User: The target is the SEC63 domain of Activating signal cointegrator 1 complex subunit 3 from Danio rerio.

Target sequence: PLTYGRISSYYYLKHQTIRMFKERLKPELPVHELLAILSLPCSDYGTDTKTVLDNAIRICQAMLDVVANEGWLVSALSLCNLVQMIIQARWLHDSSLLTLPHIQKQEL

Starting minibinder: SRAGRLARIREAGEEAARNDPVSPMVLRVLLAALQVKNPESRQVVREVFRPFIEEAAGNRFDDFSPASQERIRQLRALL

Modelled complex:
């Protein structure tokens, strides 16, 4: 398990983002609350703040290390569910760059 | 409450299992979850995920990356 300082350096996150995790992550957060927390650190999404989906998964993995280290199982499992939603959104973006939000799923 | 928390663990876990019970992120969470002090929480996690881990450790094992294989091996020992 990583300490907060090591989480910051491992995931390339700013101190203010780690401070926000300390303040807002809690034992029993549902997906929509985790999404709200994920949406707050806009400066960690890149220098131009335009690469949201690519950075969102990295930030979620940092959040997971925090909640899993604390043993917060509801929040940890909810975060897994949020990440699955982000992966699906990135997949739709990659496969349909010109026709957002075109509902094109892989029927696999 | 404790009963409410266990129900929320089960609900979130069952949704994760419907999505991808053996994704790299889920495997990381399961390793952490089986280390928590509360035995009731560990048991809910076992009930939801044991069949998926047993299947992954069996005939699907070679399909996983080396990192996931190691996590699956560790989880099988803990479940």
């Amino acid at each position: 398990p990583l300490t907060y300082g090591r989480i910051s350096s491992y995931y390339y996150l700013k101190h203010q983002t780690i401070r926000m995790f300390k303040e807002r992550l809690k034992p029993e957060l549902p997906v929509h609350e985790l999404l709200a927390i994920l949406s707050l650190p806009c400066s960690d999404y890149g220098t131009d703040t335009k690469t949201v989906l690519d950075n969102a998964i990295r930030i979620c993995q940092a959040m997971l290390d925090v909640v899993a280290n604390e043993g917060w199982l509801v929040s940890a499992l909810s975060l897994c569910n949020l990440v699955q939603m982000i992966i699906q959104a990135r997949w739709l973006h990659d496969s349909s760059l010109l026709t957002l939000p075109h509902i094109q799923k892989q029927e696999l | 409450s404790r009963a409410g928390r266990l129900a929320r663990i089960r609900e979130a876990g069952e949704e994760a299992a419907r999505n991808d019970p053996v994704s790299p992120m889920v495997l990381r969470v399961l390793l952490a979850a089986l280390q928590v002090k509360n035995p009731e929480s560990r048991q809910v996690v076992r009930e939801v995920f044991r069949p998926f881990i047993e299947e992954a450790a069996g005939n699907r094992f070679d399909d996983f990356s080396p990192a996931s294989q190691e996590r699956i091996r560790q989880l099988r020992a803990l479940l």

All structures and outcomes here are computed predictions, not laboratory measurements.

Is the binder variant with A16Y and D20N predicted to bind the target more strongly?

Reply: Yes, it is predicted to bind slightly more strongly. In binder helix 1, A16 offers only a backbone hydrogen bond to target N81, whereas Y16 lies against target L77, C80 and N81. In the following loop, D20 grazes target Q84, while N20 hydrogen bonds to target N81. Binder R5 loses its salt bridge to target E28. Either substitution could supply the gain, and both enter the template, the best design so far.

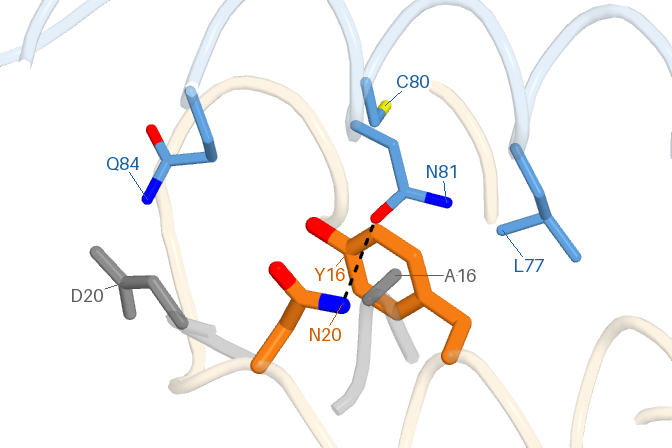
A16Y and D20N with target L77, C80, N81 and Q84, showing old side chains in gray, new ones in orange and target residues in blue. These views use one predicted model apiece and draw its polar contacts as dashes; the text goes by what most predictions agree on, which may be fewer bonds.

User: Would the S41N variant be expected to bind less well than the template?

Reply: No, it is expected to bind about as well. S41, in binder helix 3, has no stable contact, while N41 hydrogen bonds to the backbone of target G71 and rests on target L73. Binder A33 loses its own contact with that leucine, which may offset the gain. The template stays.

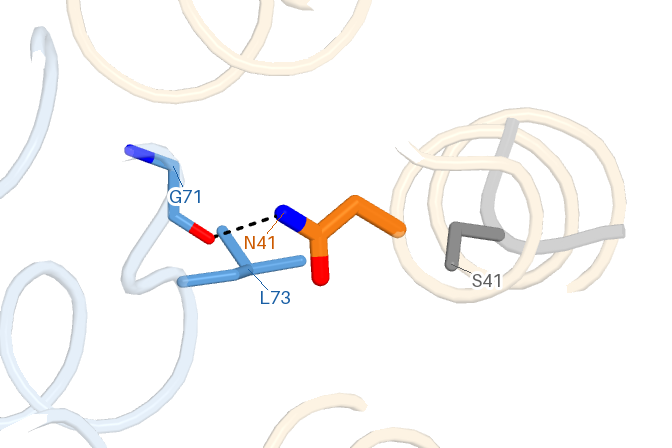
S41N with target G71 and L73.

User: What do R28Y and S68K do to the predicted strength of the complex?

Reply: Nothing notable, so neither is kept. In binder helix 2, Y28 replaces a salt bridge to target D65 with a hydrogen bond and adds packing against target L64 and A68. In helix 4, K68 loses the serine's hydrogen bond to target E107. Gains and losses may cancel.

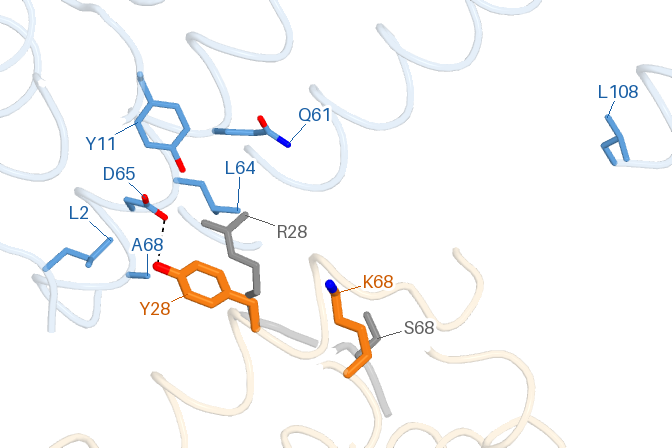
R28Y and S68K with target residues including L64, D65 and A68.

User: Claim: the Y16T variant is a better predicted binder than the template. Agree or disagree?

Reply: Disagree; it is predicted to bind worse. Threonine still touches target L77 and hydrogen bonds to its backbone and to target N81, but the packing against target C80 and N81 is gone. Polar bonds apparently cannot replace the surface that the ring covers, so the template keeps Y16.

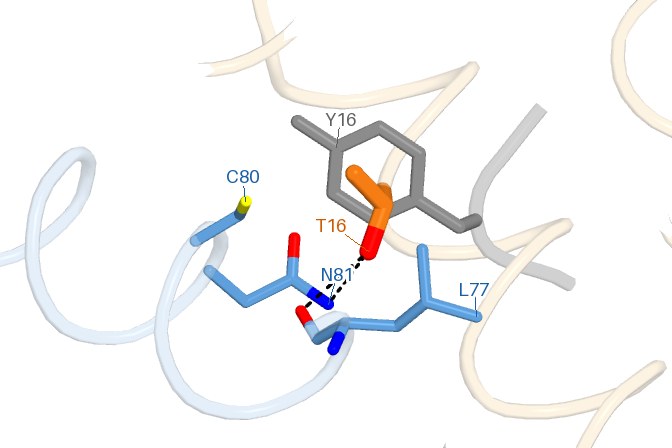
Y16T beside target L77, C80 and N81.

User: To decide what to keep, should we expect Y16L to bind worse than the template?

Reply: Yes, the prediction is worse. Leucine keeps hydrophobic contact with target L77 and C80 but meets target N81 only through a backbone hydrogen bond, and the binder shifts on the target. Hydrophobicity alone seems insufficient here, and tyrosine's broad, flat shape may matter. The template is unchanged.

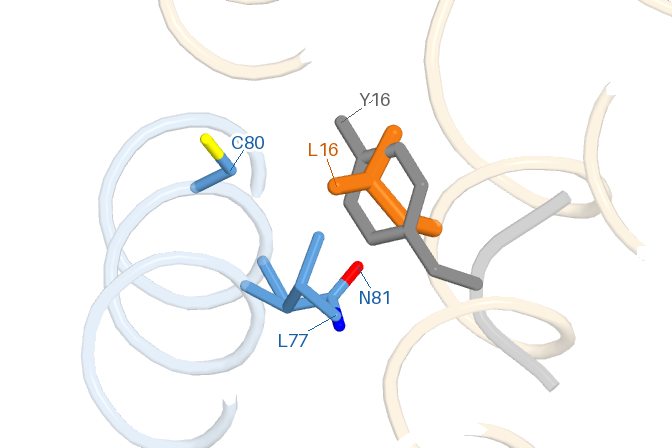
Y16L beside target L77, C80 and N81.

User: Should I expect S68D to boost binding?

Reply: No, expect a probable decline. Binder S68 hydrogen bonds to target E107, whereas aspartate finds no lasting partner. Binder P24 and S65 also lose touch with that glutamate. Repulsion between the two acidic side chains is a plausible cause, and the substitution is left out.

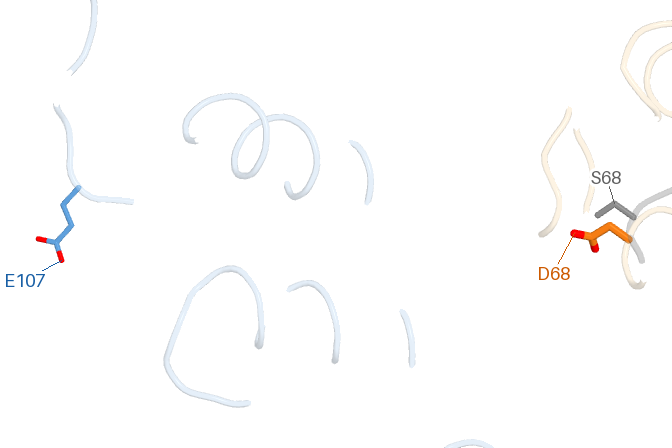
S68D with target E107.

User: Is the P24L variant predicted to bind more strongly?

Reply: No, it appears comparable in the prediction. P24, in binder helix 2, touches target E107 and L108. Leucine keeps the latter contact and adds a hydrogen bond between the two backbones, and binder S23 also bonds to the backbone of target L108. Binder M25 loses target C80, however, perhaps evening the trade. Proline stays.

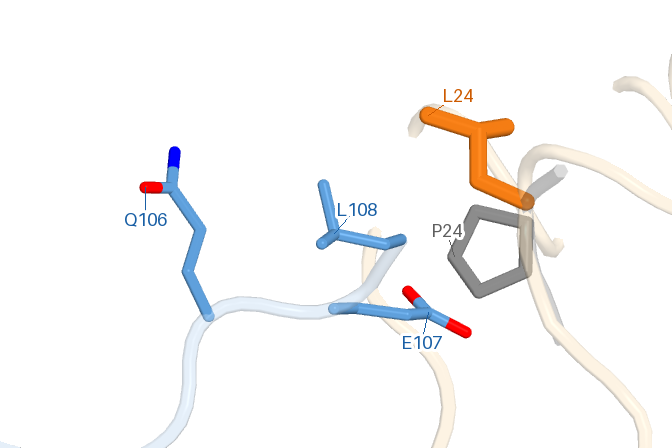
P24L near target Q106, E107 and L108.

User: Would a variant with Y16L and A33V be expected to bind less well than the template?

Reply: Yes, it is expected to bind less well. L16 touches target C80 and N81 but gives up target L77. In binder helix 2, V33 reaches that leucine while keeping alanine's contact with target L73. The binder shifts, and its N20 loses the hydrogen bond to target N81. Since Y16L alone also fares worse, it is the likelier cause. The pair is not kept.

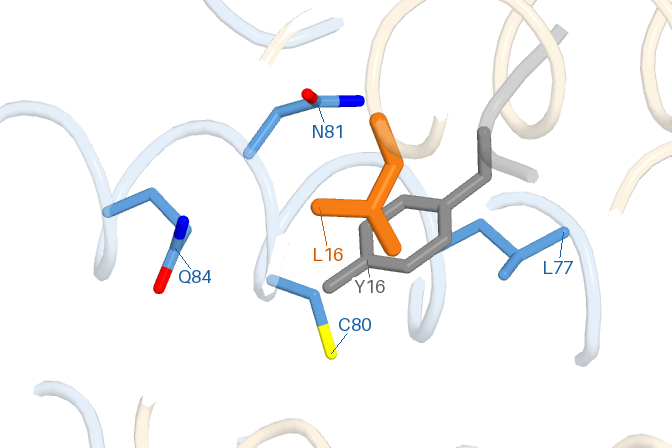
Y16L with target L77, C80, N81 and Q84.

User: What does A33V alone do to the modelled strength of the complex?

Reply: It strengthens the modelled complex. Alanine rests on target L73, while the larger valine meets target G71, in a loop. Binder N38 gains a hydrogen bond to that glycine's backbone, and binder I9 and V36 reach target V74 and N69, respectively. A closer fit around the loop may outweigh the lost hydrogen bonds to target N81 and E107. A33V joins the template, showing how a useful substitution can be masked by its partner.

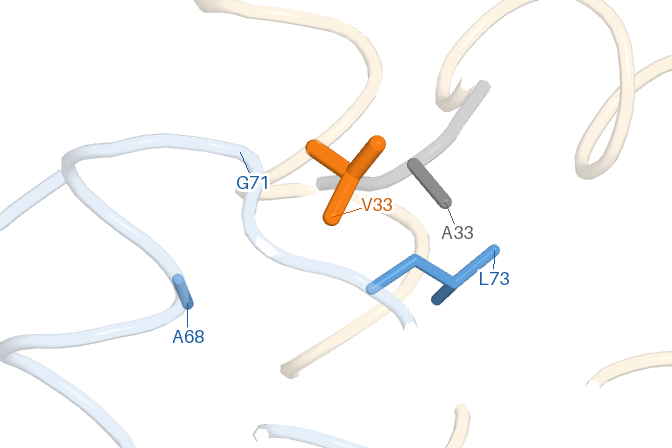
A33V with target A68, G71 and L73.

User: Claim: Y16M with V29I gives a better predicted binder than this template. Agree or disagree?

Reply: Disagree; predicted binding is worse. M16 retains target L77 and C80 but not the ring's packing against target N81. In binder helix 2, I29 keeps target L64 and exchanges target A76 for C80, while binder A32 loses target A68. Losing tyrosine fits the earlier declines, though this round cannot separate the two substitutions. Neither is kept.

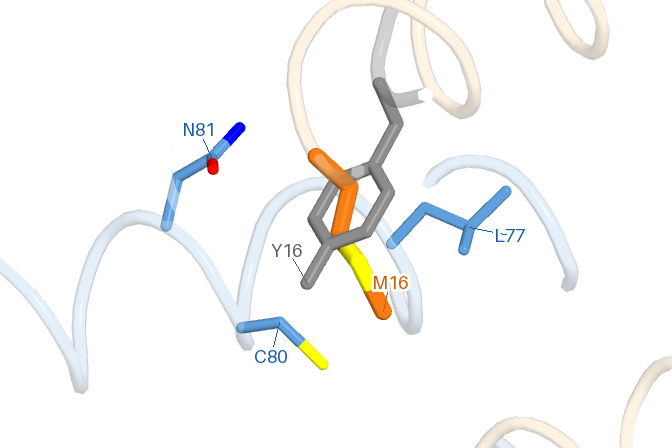
Y16M beside target L77, C80 and N81.

User: Before we choose, should the variant with Y16V and N20Y be expected to bind worse than the template?

Reply: Yes, it is predicted to be far worse. In the template, Y16 covers target L77, C80 and N81, and N20 just brushes the last of these. The variant cannot be placed reliably on the target, so there are no new contacts to interpret. Removing the ring at binder position 16 may contribute. The template stands.

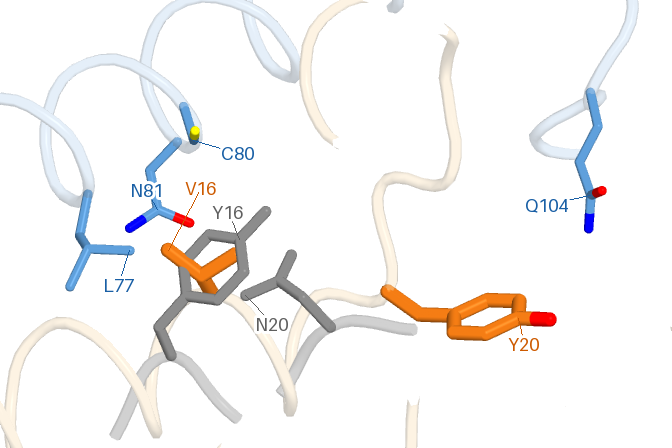
Y16V and N20Y with target L77, C80, N81 and Q104.

User: Should I expect a boost in binding from M25I?

Reply: No, expect no change. From binder helix 2, methionine and isoleucine both sit against target L64, C80 and V83. This hydrophobic patch seems to accept either a flexible or a branched side chain. The template retains M25.

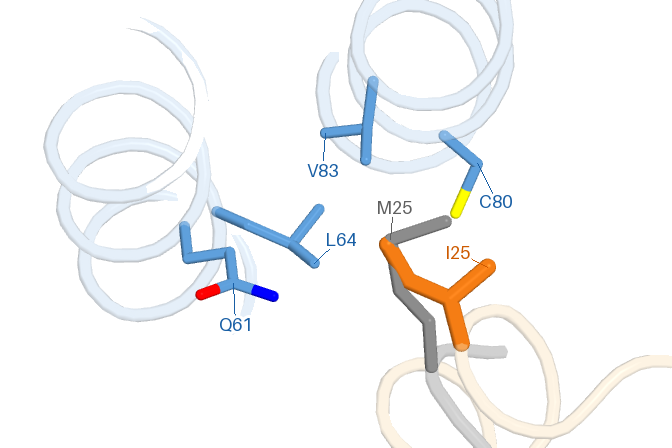
M25I with target Q61, L64, C80 and V83.

User: Is the variant with V29M and Q35V predicted to bind more strongly?

Reply: No, its predicted binding is comparable. M29 keeps valine's contacts with target L64 and A76 and extends to target L73, L77 and C80. Farther along binder helix 2, V35 settles against target P1, which glutamine hardly reaches. Binder V33 loses target G71, and binder R28 moves a hydrogen bond from target Q61 to Y11. The wider contact brings no evident benefit, so neither is kept.

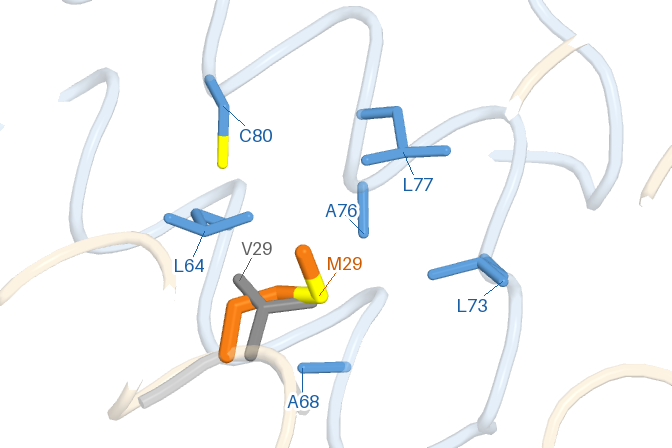
V29M among target L64, A68, L73, A76, L77 and C80.

User: Would R8S with M25L be expected to bind less well than the template?

Reply: No, about as well, by the prediction. In binder helix 1, S8 replaces arginine's salt bridge and packing against target E28 with a hydrogen bond. L25 covers target L64, C80 and V83 just as methionine does. This suggests that the salt bridge is dispensable and the hydrophobic patch tolerant. The template does not change.

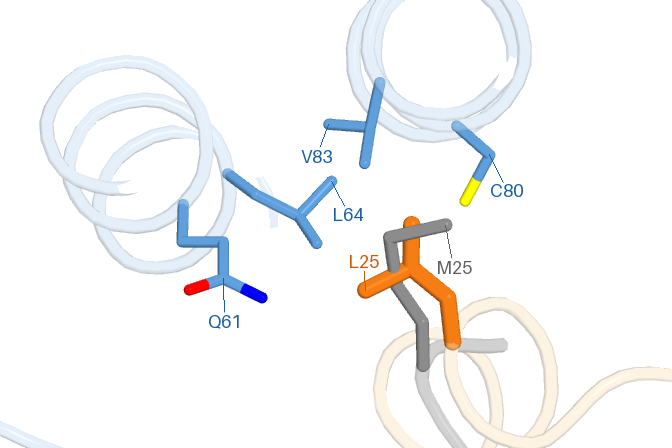
M25L with target Q61, L64, C80 and V83.

User: What do V36S and S41N do to the computed strength of the complex?

Reply: They strengthen it in the prediction. In a binder loop, V36 leans on target N69, whereas serine only skims target residues 68 to 71. Binder S41 already hydrogen bonds to the backbone of target G71 in this template, but N41 bonds to the backbones of target G71 and L73 and packs against both. Binder V33 also gains target L73.

Asparagine's longer reach and amide group plausibly suit this exposed backbone. Yet S41N alone is neutral on the earlier template, so the gain may come from V36S or depend on the combination, perhaps including binder V33. Both substitutions are carried forward.

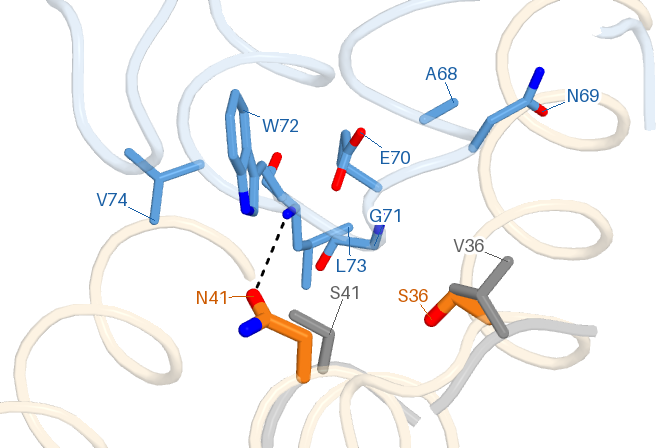
V36S and S41N along target residues A68 to V74.

User: Claim: R8N with G13A makes a better predicted binder than the template. Agree or disagree?

Reply: Disagree; the two are predicted to be about equal. N8 loses the salt bridge and scarcely meets target E28, again suggesting that this charge pair matters little. Also in binder helix 1, glycine at position 13 only grazes target L77, and alanine adds just a faint touch on target L73. Neither is adopted.

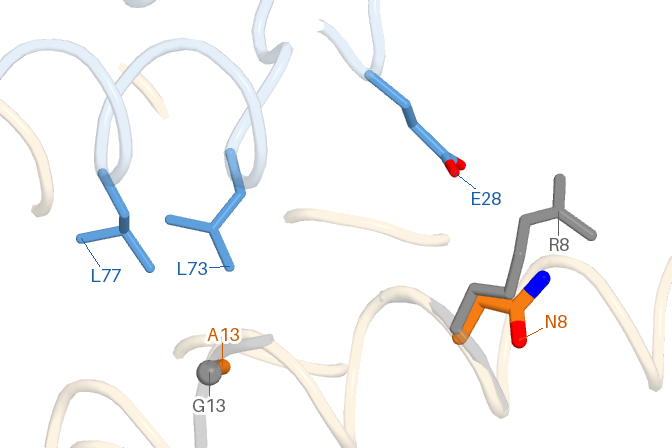
R8N and G13A with target E28, L73 and L77.

User: In deciding what to keep, should I expect I9N with N20Y to bind worse than the template?

Reply: Yes, expect worse binding. I9, in binder helix 1, contacts target L73 and V74, while polar asparagine retains only the valine. Y20 rests on target Q84, replacing a marginal contact with target N81. Binder A12, Y16 and V33 lose target V74, N81 and L73, respectively. Thinner hydrophobic cover or a bulky loop residue disturbing its neighbors could be responsible. Neither substitution is tried alone, and both are left out.

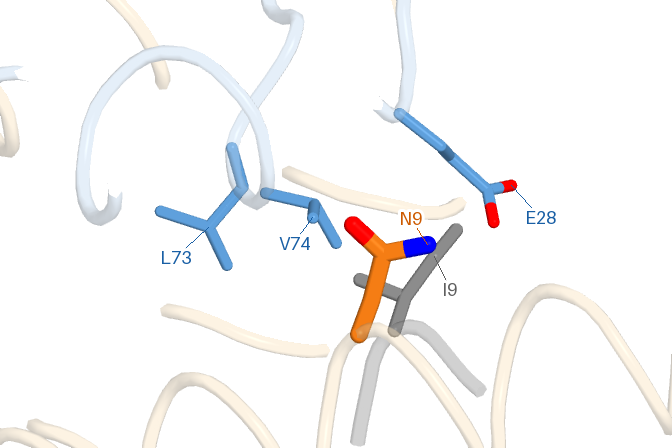
I9N with target E28, L73 and V74.

User: Which design ranks best overall?

Reply: The template carrying A16Y, D20N, A33V, V36S and S41N, which is predicted to bind far better than the starting design and has a confidently modelled interface.

Its sequence: SRAGRLARIREAGEEYARNNPVSPMVLRVLLAVLQSKNPENRQVVREVFRPFIEEAAGNRFDDFSPASQERIRQLRALL

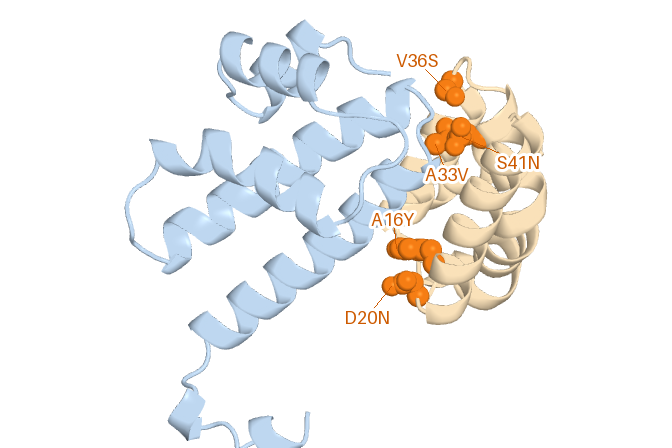
The whole final complex, with the target in pale blue, the binder in pale orange and side chains that differ from the start as orange spheres.

User: What does this target want from a binder?

Reply: The predictions favor hydrophobic cover of the target's helical surface, together with hydrogen bonds to the backbone around target G71 and L73. The clearest preference is tyrosine at binder position 16, spanning target L77, C80 and N81. Near the target loop, they favor valine at binder position 33, with a small serine at 36 and a hydrogen-bonding asparagine at 41 taken as a pair.

Nonpolar side chains carry much of the remaining interface. Binder I9 covers target L73 and V74, binder V29 meets target L64 and A76, and binder position 25 accepts methionine, isoleucine or leucine against target L64, C80 and V83. Binder A12, A32, V44, V45 and F49 add packing, though they are never varied. The salt bridges from binder R8 and R28 seem replaceable.

The predictions argue against threonine or leucine at binder position 16, and probably against aspartate at binder position 68, near target E107. Y16M with V29I also fares worse, as does N20Y with either Y16V or I9N, though blame within those pairs is unresolved. Extra contacts alone often leave predicted binding unchanged, so the favored approach is to preserve the tyrosine and its hydrophobic neighbors while refining the fit around the target loop.